# Reshaping a nanobody against guanylate kinase

The target was guanylate kinase from the PVC group of bacteria.

Target sequence: MTRRRRPVLLIISAPSGTGKTTLAKRLLAEFKRMRRCITCTTRPRRPGEINGRDYIFLDEAEFQRRAAQGYFLEHAKVHGHCYGTPRLRVEQALSDGCDLLLAIDVQGAAQIRKLISRAPGSILAEAFVDVFVAPPSMAALKARLEKRGQDDRATMHLRLRNAAREMACARCYRYLVVNERLAAALASLRAIILAEHCRREGG

Starting nanobody, numbered sequentially along the chain: EVQLVESGGGLVQPGGSLTLSCAASGFTFSSYIMAWYRQAPGKKRELVAYILSNGETDYMKSVKGRFTISRDNAKNSVYLQMNSLRAEDTAVYYCAAVPPKGFGYYWGQGTLVTVSS

A model of the two together, with the target as the first chain:
């Protein structure tokens, strides 16, 4: 049987300070057929960012209009700005044979799980792989955040409280990867991606 | 009841052009995202192009620059202009309507496009 390699939509969720951005960068450098999923945001564009490449930058009214039209696979408000994943663009990229990496919060991942549970034969459902990346402990996370070191005490408490809530959601993910050592966490993510490319169609 | 009826398919030579139409009824057409999908024999159905209610469009990589999606909200119709057709464009083309909320798309029955000498 000649069939193409199964595309992967890799969903990564992690508490702030767990190294999600670094792991994502390393994976994208390693896997040539994997691209970062381009999402929409209402946050202002930073110098050097290009609309349509880094993000699709929308004002609040346009974001909400698209959300009401079912444009997003998932969307959430994060740190005062909205983020959303264009559903049809994800499907298009997967159909083109690309793997996608989507780093989103636990709320967004839950929205995608719910959608996929109602469409088990879809390209999204067959490509979907969700991974929660956890710190080795809350103490380790606190130490990491303190070392990076711009948060006052109230902000630190909020980040740690949010992280604890997020870690409670880890049970919903197919995979858990503990990022104690970057190289080991990356090796686990690599193994997951390679194994998922081998999954039999329909199974 | 939602209905999507495609037309305009047929046989065309490589390099030729064809316009597909989709007439829609049973929903508020102007508020929906409309899309064209296609399915070649032995392959999964794939997205070709879509158009938002505000007219913004996007295309799969292999058709960008060759295909144009458009809509006419007064006629409840969506179109796909296909230029510079290639053999790999041979497929059944489906019109789809993306509901603003909920799951699952509405689909037409499809129209066959064959690109052959």
């Amino acid at each position: 049987m000649t069939r193409r390699r199964r595309p992967v939509l890799l969903i990564i969720s992690a508490p702030s300070g767990t190294g999600k951005t670094t792991l994502a960068k390393r994976l994208l450098a390693e896997f040539k057929r994997m691209r970062r999923c381009i999402t929409c945001t209402t946050r202002p564009r930073r110098p050097g960012e290009i609309n349509g490449r880094d993000y699709i930058f929308l004002d609040e009214a346009e974001f909400q209009r698209r959300a009401a039209q079912g444009y997003f696979l998932e969307h959430a408000k994060v740190h005062g700005h909205c983020y959303g994943t264009p559903r049809l663009r994800v499907e298009q990229a997967l159909s083109d044979g690309c793997d996608l990496l989507l780093a989103i919060d636990v709320q967004g991942a839950a929205q995608i799980r719910k959608l996929i549970s109602r469409a088990p034969g879809s390209i999204l459902a067959e490509a979907f792989v969700d991974v929660f990346v956890a710190p080795p402990s809350m103490a380790a996370l606190k130490a990491r955040l303190e070392k990076r070191g711009q948060d006052d005490r109230a902000t630190m408490h909020l980040r740690l409280r949010n992280a604890a809530r997020e870690m409670a959601c880890a049970r919903c993910y197919r995979y858990l990867v503990v990022n104690e050592r970057l190289a080991a966490a990356l090796a686990s993510l690599r193994a997951i991606i390679l194994a998922e490319h081998c999954r039999r169609e329909g199974g | 009841e939602v209905q999507l009826v495609e037309s305009g398919g047929g046989l065309v030579q490589p390099g030729g052009s064809l316009t597909l139409s989709c007439a829609a009824s049973g929903f508020t057409f102007s508020s929906y995202i409309m899309a064209w999908y296609r399915q070649a024999p032995g392959k999964k159905r794939e997205l070709v192009a879509y158009i938002l209610s505000n007219g913004e469009t996007d295309y799969m990589k292999s058709v960008k620059g060759r295909f144009t999606i458009s809509r006419d909200n007064a006629k409840n119709s969506v179109y796909l202009q296909m230029n510079s057709l290639r053999a790999e464009d041979t497929a059944v083309y489906y019109c789809a309507a993306v509901p603003p909320k909920g799951f699952g798309y509405y689909w037409g029955q499809g129209t066959l496009v064959t690109v052959s000498s």

All structures and outcomes described here came from computer predictions and were not checked by experiment.

## 1. I to R at position 33

The binder's I33, in CDR1, rested against the target's Q69 and Y71. Replacing it with R greatly reduced predicted binding. The mutant could not be placed reliably on the target, but a long, charged side chain probably fitted poorly beside the ring of Y71.

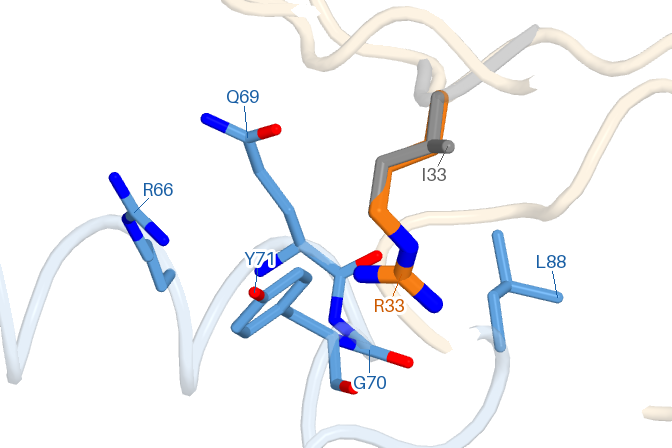
I to R at position 33, overlaid on the earlier pose, with the old side chain gray, the new one orange and target residues including Q69 and Y71 blue. In every panel, a dashed line is a polar contact in that particular model; the text goes by what most predictions agree on, which may be fewer bonds.

## 2. S to E at position 53 and Y to F at position 105

The binder's S53 hydrogen-bonded to target R65 and Q69, while its Y105 hydrogen-bonded to target R87 and E91 and lay against R87 and L88. The double mutant was predicted to bind far worse than the current lead, still the starting design. No dependable pose emerged. Either the loss of the tyrosine hydroxyl or the added length and charge at 53 could have been responsible.

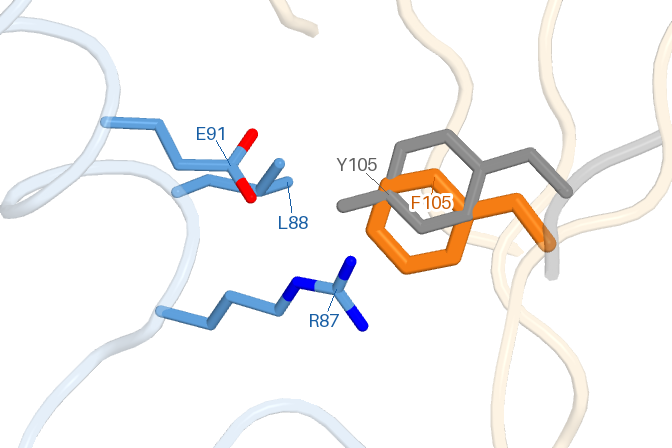
Y to F at position 105, beside target R87, L88 and E91.

## 3. I to T at position 33

This replacement put a smaller, polar residue where I33 met the target's Q69 and Y71. The predicted effect was strongly negative, and the binding geometry was uncertain. T is branched like I, so branching alone seemed insufficient without the larger nonpolar surface.

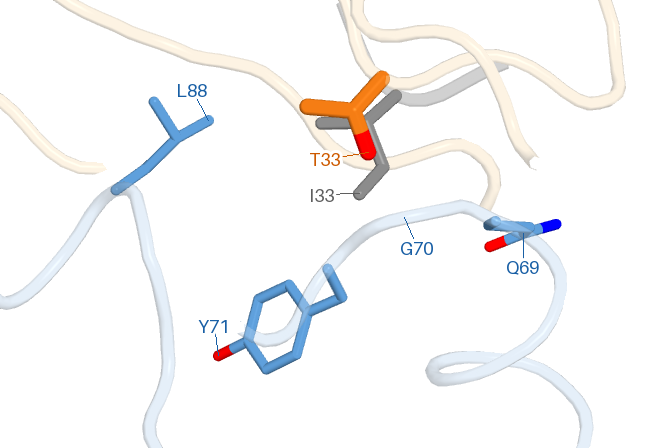
I to T at position 33, near target Q69, G70, Y71 and L88.

## 4. S to D at position 53 and P to S at position 100

In the current lead, S53 formed hydrogen bonds with target R65 and Q69, and P100 in CDR3 leaned on that same Q69. Predicted binding was reduced. The new D53 made a salt bridge with target R65 and kept a hydrogen bond to Q69, which the binder's S100 also touched, so these contacts did not explain the loss. Burying a charge or giving up proline's rigidity may have carried a cost.

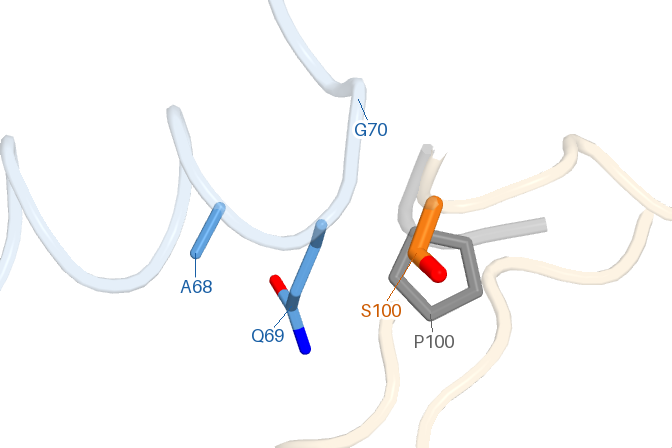
P to S at position 100, next to target A68, Q69 and G70.

## 5. I to Q at position 33

Here a flexible amide replaced the hydrocarbon that contacted target Q69 and Y71. The mutant was predicted to bind worse, and its contacts could not be assigned with confidence. The target's Y71 probably favored a less polar neighbor.

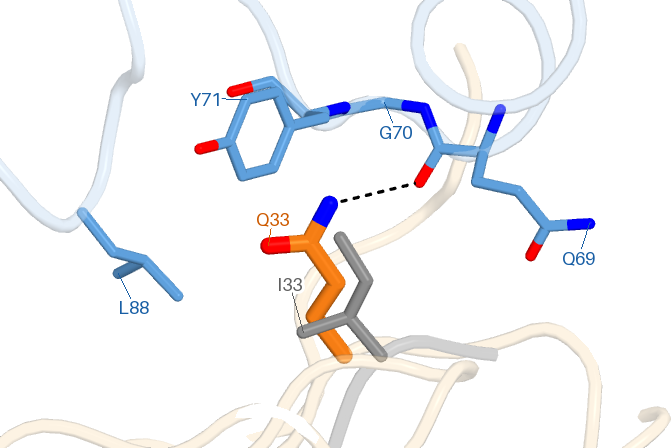
I to Q at position 33, with target Q69, G70, Y71 and L88.

## 6. V to D at position 98 and F to Y at position 103

Both replacements fell in CDR3, where V98 grazed target Q69, G70 and L88, and F103 lay against target R118. Together they sharply reduced predicted binding and left no trustworthy pose. A negative charge beside the target's nonpolar L88 was a plausible cause, although the added hydroxyl at 103 could not be excluded.

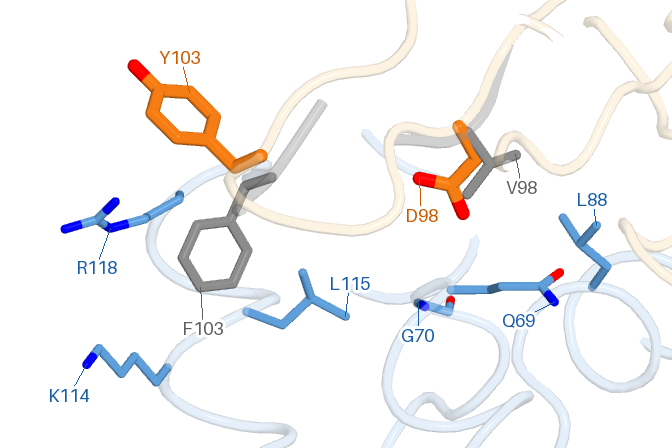
V to D at position 98 and F to Y at position 103, overlaid on the earlier pose near target L88, L115 and R118.

## 7. V to L at position 98 and Y to F at position 105

The binder's V98 only just reached target Q69, G70 and L88, whereas its Y105 touched target L88 and hydrogen-bonded to R87 and E91. This pair had a negative predicted effect, and the mutant's placement was unclear. F cannot make tyrosine's side-chain hydrogen bonds, which may have mattered, but the two effects could not be separated.

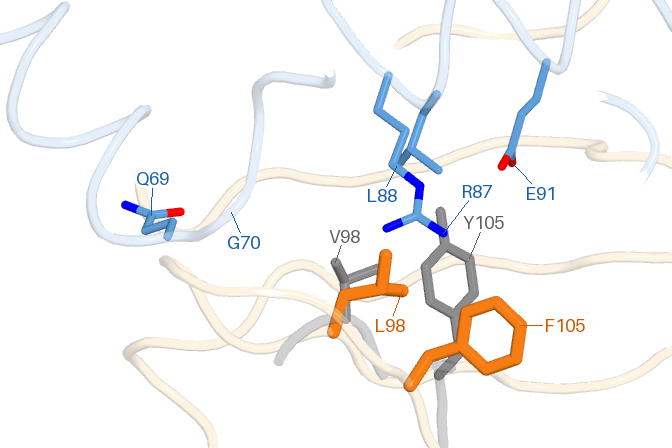
V to L at position 98 and Y to F at position 105, overlaid on the earlier pose near target R87, L88 and E91.

## 8. I to A at position 33

This replacement trimmed the side chain facing target Q69 and Y71 to a methyl group. Predicted binding fell steeply, with no reliable arrangement of the complex. Because A adds neither charge nor polarity, the result suggested that position 33 needed nonpolar bulk, consistent with the R, T and Q mutants.

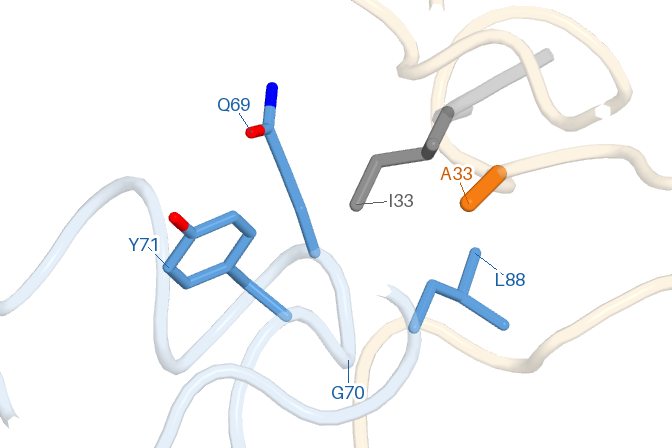
I to A at position 33, opposite target Q69, G70, Y71 and L88.

## 9. D to G at position 58 and V to L at position 98

In CDR2, D58 formed a salt bridge with target R89, while the binder's V98 skimmed target Q69, G70 and L88. Predicted binding improved, and this mutant became the current lead.

The longer L98 packed against target L88, and G58 brushed target Q92. Elsewhere, binder K61 gained contact with target D96, binder N54 lost contact with target R65, and binder E56 no longer sat near the like charge of target E62. Fuller packing and less repulsion may have helped, but neither replacement was tested alone.

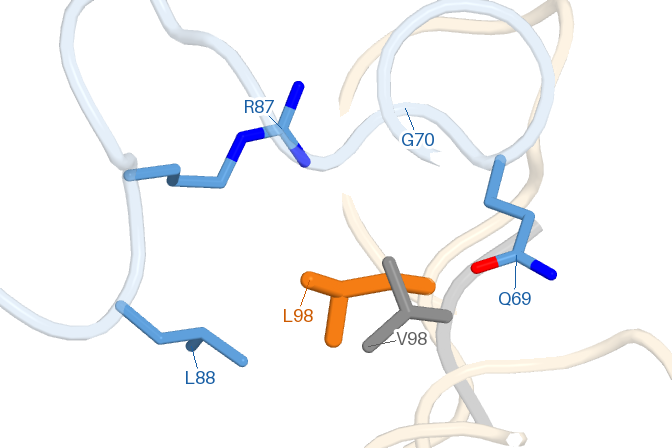
V to L at position 98, near target Q69, G70, R87 and L88.

## 10. L to F at position 52

The current lead's L52, in CDR2, sat against target Y71. With F there, predicted binding was greatly reduced. The new ring still touched Y71, so the contact itself offered no explanation. Perhaps this version of the interface could not accommodate a larger, stiffer side chain.

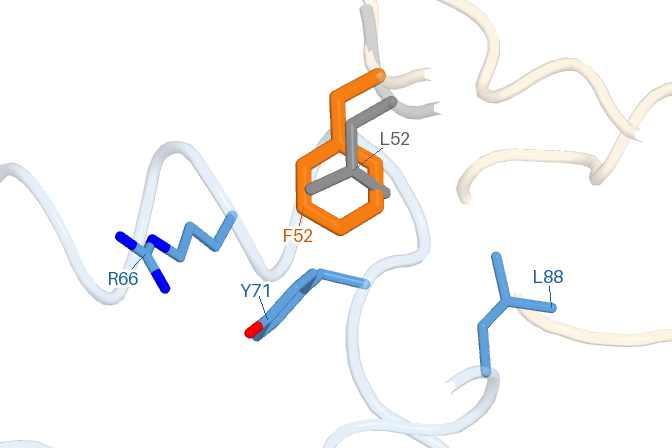
L to F at position 52, beside target R66, Y71 and L88.

## 11. L to F at position 52 and F to L at position 103

Before these replacements, binder L52 touched target Y71, and binder F103 touched target L115 and R118. The mutant was predicted to bind worse than the current lead. Its F52 reached target R66 and Y71, its L103 met target R87, L115 and A119, and its G102 gained a backbone hydrogen bond to R87. The added contacts did not account for the decline, which may again have reflected an awkward fit at 52.

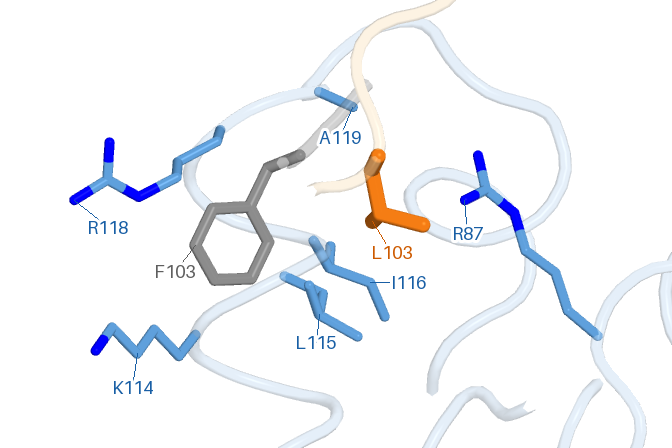
F to L at position 103, among target residues including R87, L115 and A119.

## 12. G to Y at position 58 and Y to D at position 105

The binder's G58 made glancing contact with target Q92, and its Y105 lay on target R87 and hydrogen-bonded to E91. The predicted effect was strongly negative, with no convincing pose. D at 105 would remove the ring and could repel the target's E91, while Y at 58 may have been too bulky.

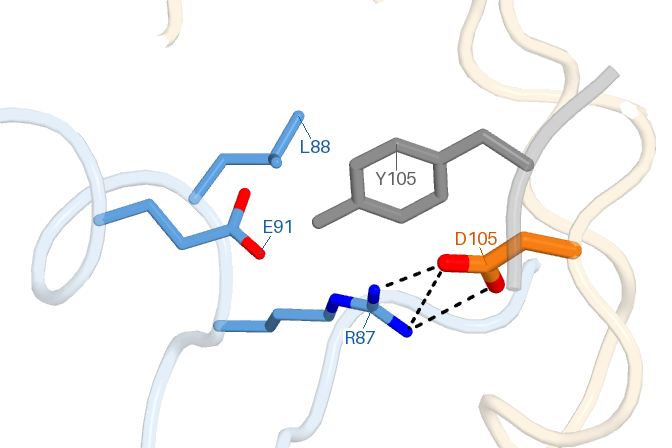
Y to D at position 105, facing target R87, L88 and E91.

## 13. F to L at position 103

This mutant changed only the CDR3 residue resting on target L115 and R118. Predicted binding was essentially unchanged, so the current lead kept F103. The new L103 contacted a nonpolar patch made of target L115, I116, A119 and L124, apparently trading one set of contacts for another of similar value.

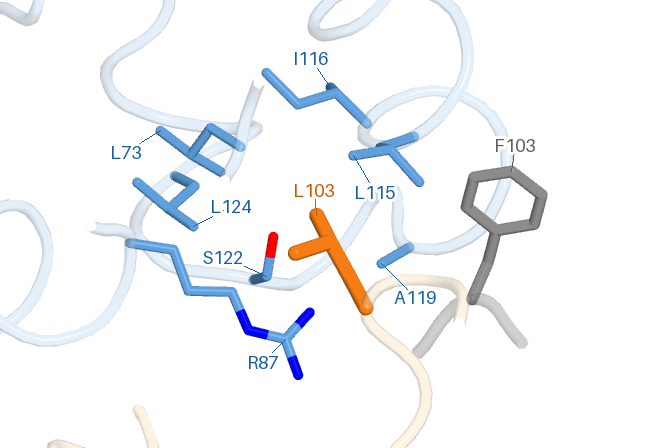
F to L at position 103, with target residues including L115, I116, A119 and L124.

## 14. G to D at position 58 and F to L at position 103

The current lead's G58 scarcely met target Q92, and its F103 leaned on target L115 and R118. Replacing both improved predicted binding, and the pair was carried forward.

The restored D58 regained its salt bridge with target R89. Binder L103 settled against target R87, L115, I116, A119 and L124, with a backbone hydrogen bond to R87. The pose also shifted: binder L47 and Y50 gained hydrogen bonds to target Q92 and Y71, respectively, while the losses included the bond from binder Y37 to target E91. Since L103 alone had been neutral, the gain probably came from D58 or from the two working together.

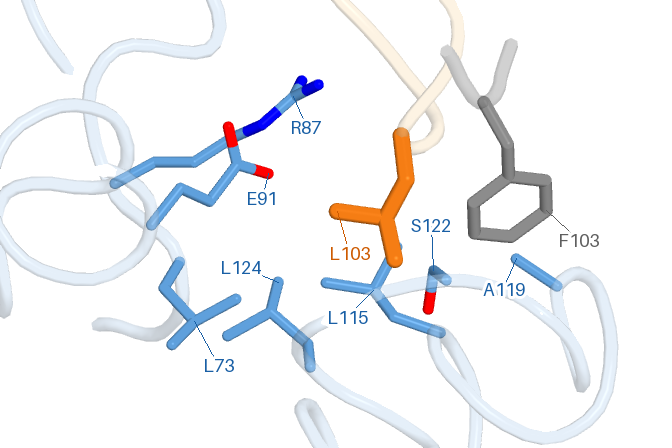
F to L at position 103, with the old binder overlaid on the new pose near target R87, L115, A119 and L124.

## 15. L to F at position 52

In the shifted pose, binder L52 touched both R66 and Y71 of the target. The predicted effect of F was positive, making this mutant the current lead. F52 kept both partners, while binder M60 lost contact with target R89. A flat ring can pack well against arginine and tyrosine, and the shift may have made room for it. That would explain why the same replacement had fared so badly in mutant 10.

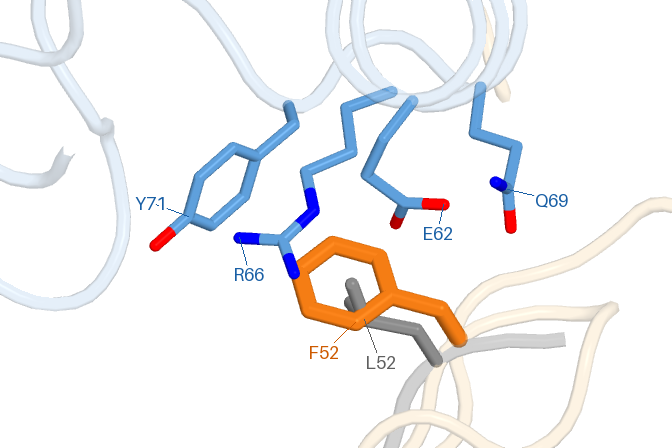
L to F at position 52, near target E62, R66, Q69 and Y71.

## The resulting design

Mutant 15 was the best overall and was predicted to bind far better than the starting nanobody, with a confidently modelled interface. It carried L to F at position 52, V to L at position 98 and F to L at position 103. Position 58 had returned to its original D.

Final sequence: EVQLVESGGGLVQPGGSLTLSCAASGFTFSSYIMAWYRQAPGKKRELVAYIFSNGETDYMKSVKGRFTISRDNAKNSVYLQMNSLRAEDTAVYYCAALPPKGLGYYWGQGTLVTVSS

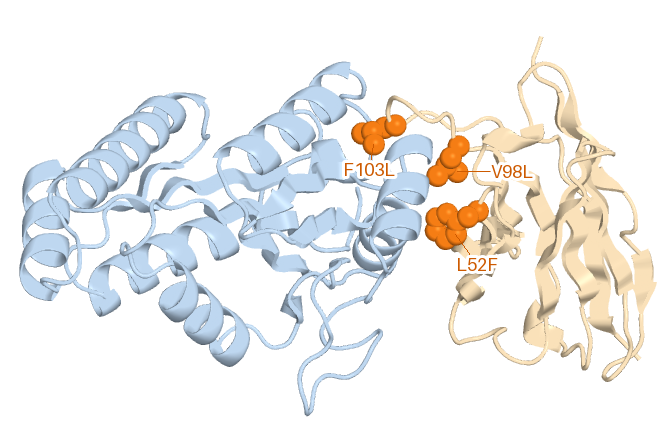
The whole final complex, with the target pale blue, the binder pale orange and the side chains that differ from the start as orange spheres.

## What this target wants from a binder

The predictions favored nonpolar side chains of the right size: I33 against target Q69 and Y71, F52 against target R66 and Y71, L98 against target L88, and L103 in the patch around target L115. These preferences depended on context. F52 helped only once D58 and L103 were both present, L103 was neutral alone, and L98 was never isolated.

Polar contacts surrounded this packing in the favored design. The binder's acidic D58 paired with target R89, its small S53 hydrogen-bonded to target Q69, and its Y105 offered a ring to target R87 and L88 and a hydrogen bond to E91.

The clearest thing to avoid was a small, polar or charged residue at binder position 33. The predictions also disfavored mutants with an acid at 53 or 98, or without P100 or Y105, although each of those replacements was tried only alongside another.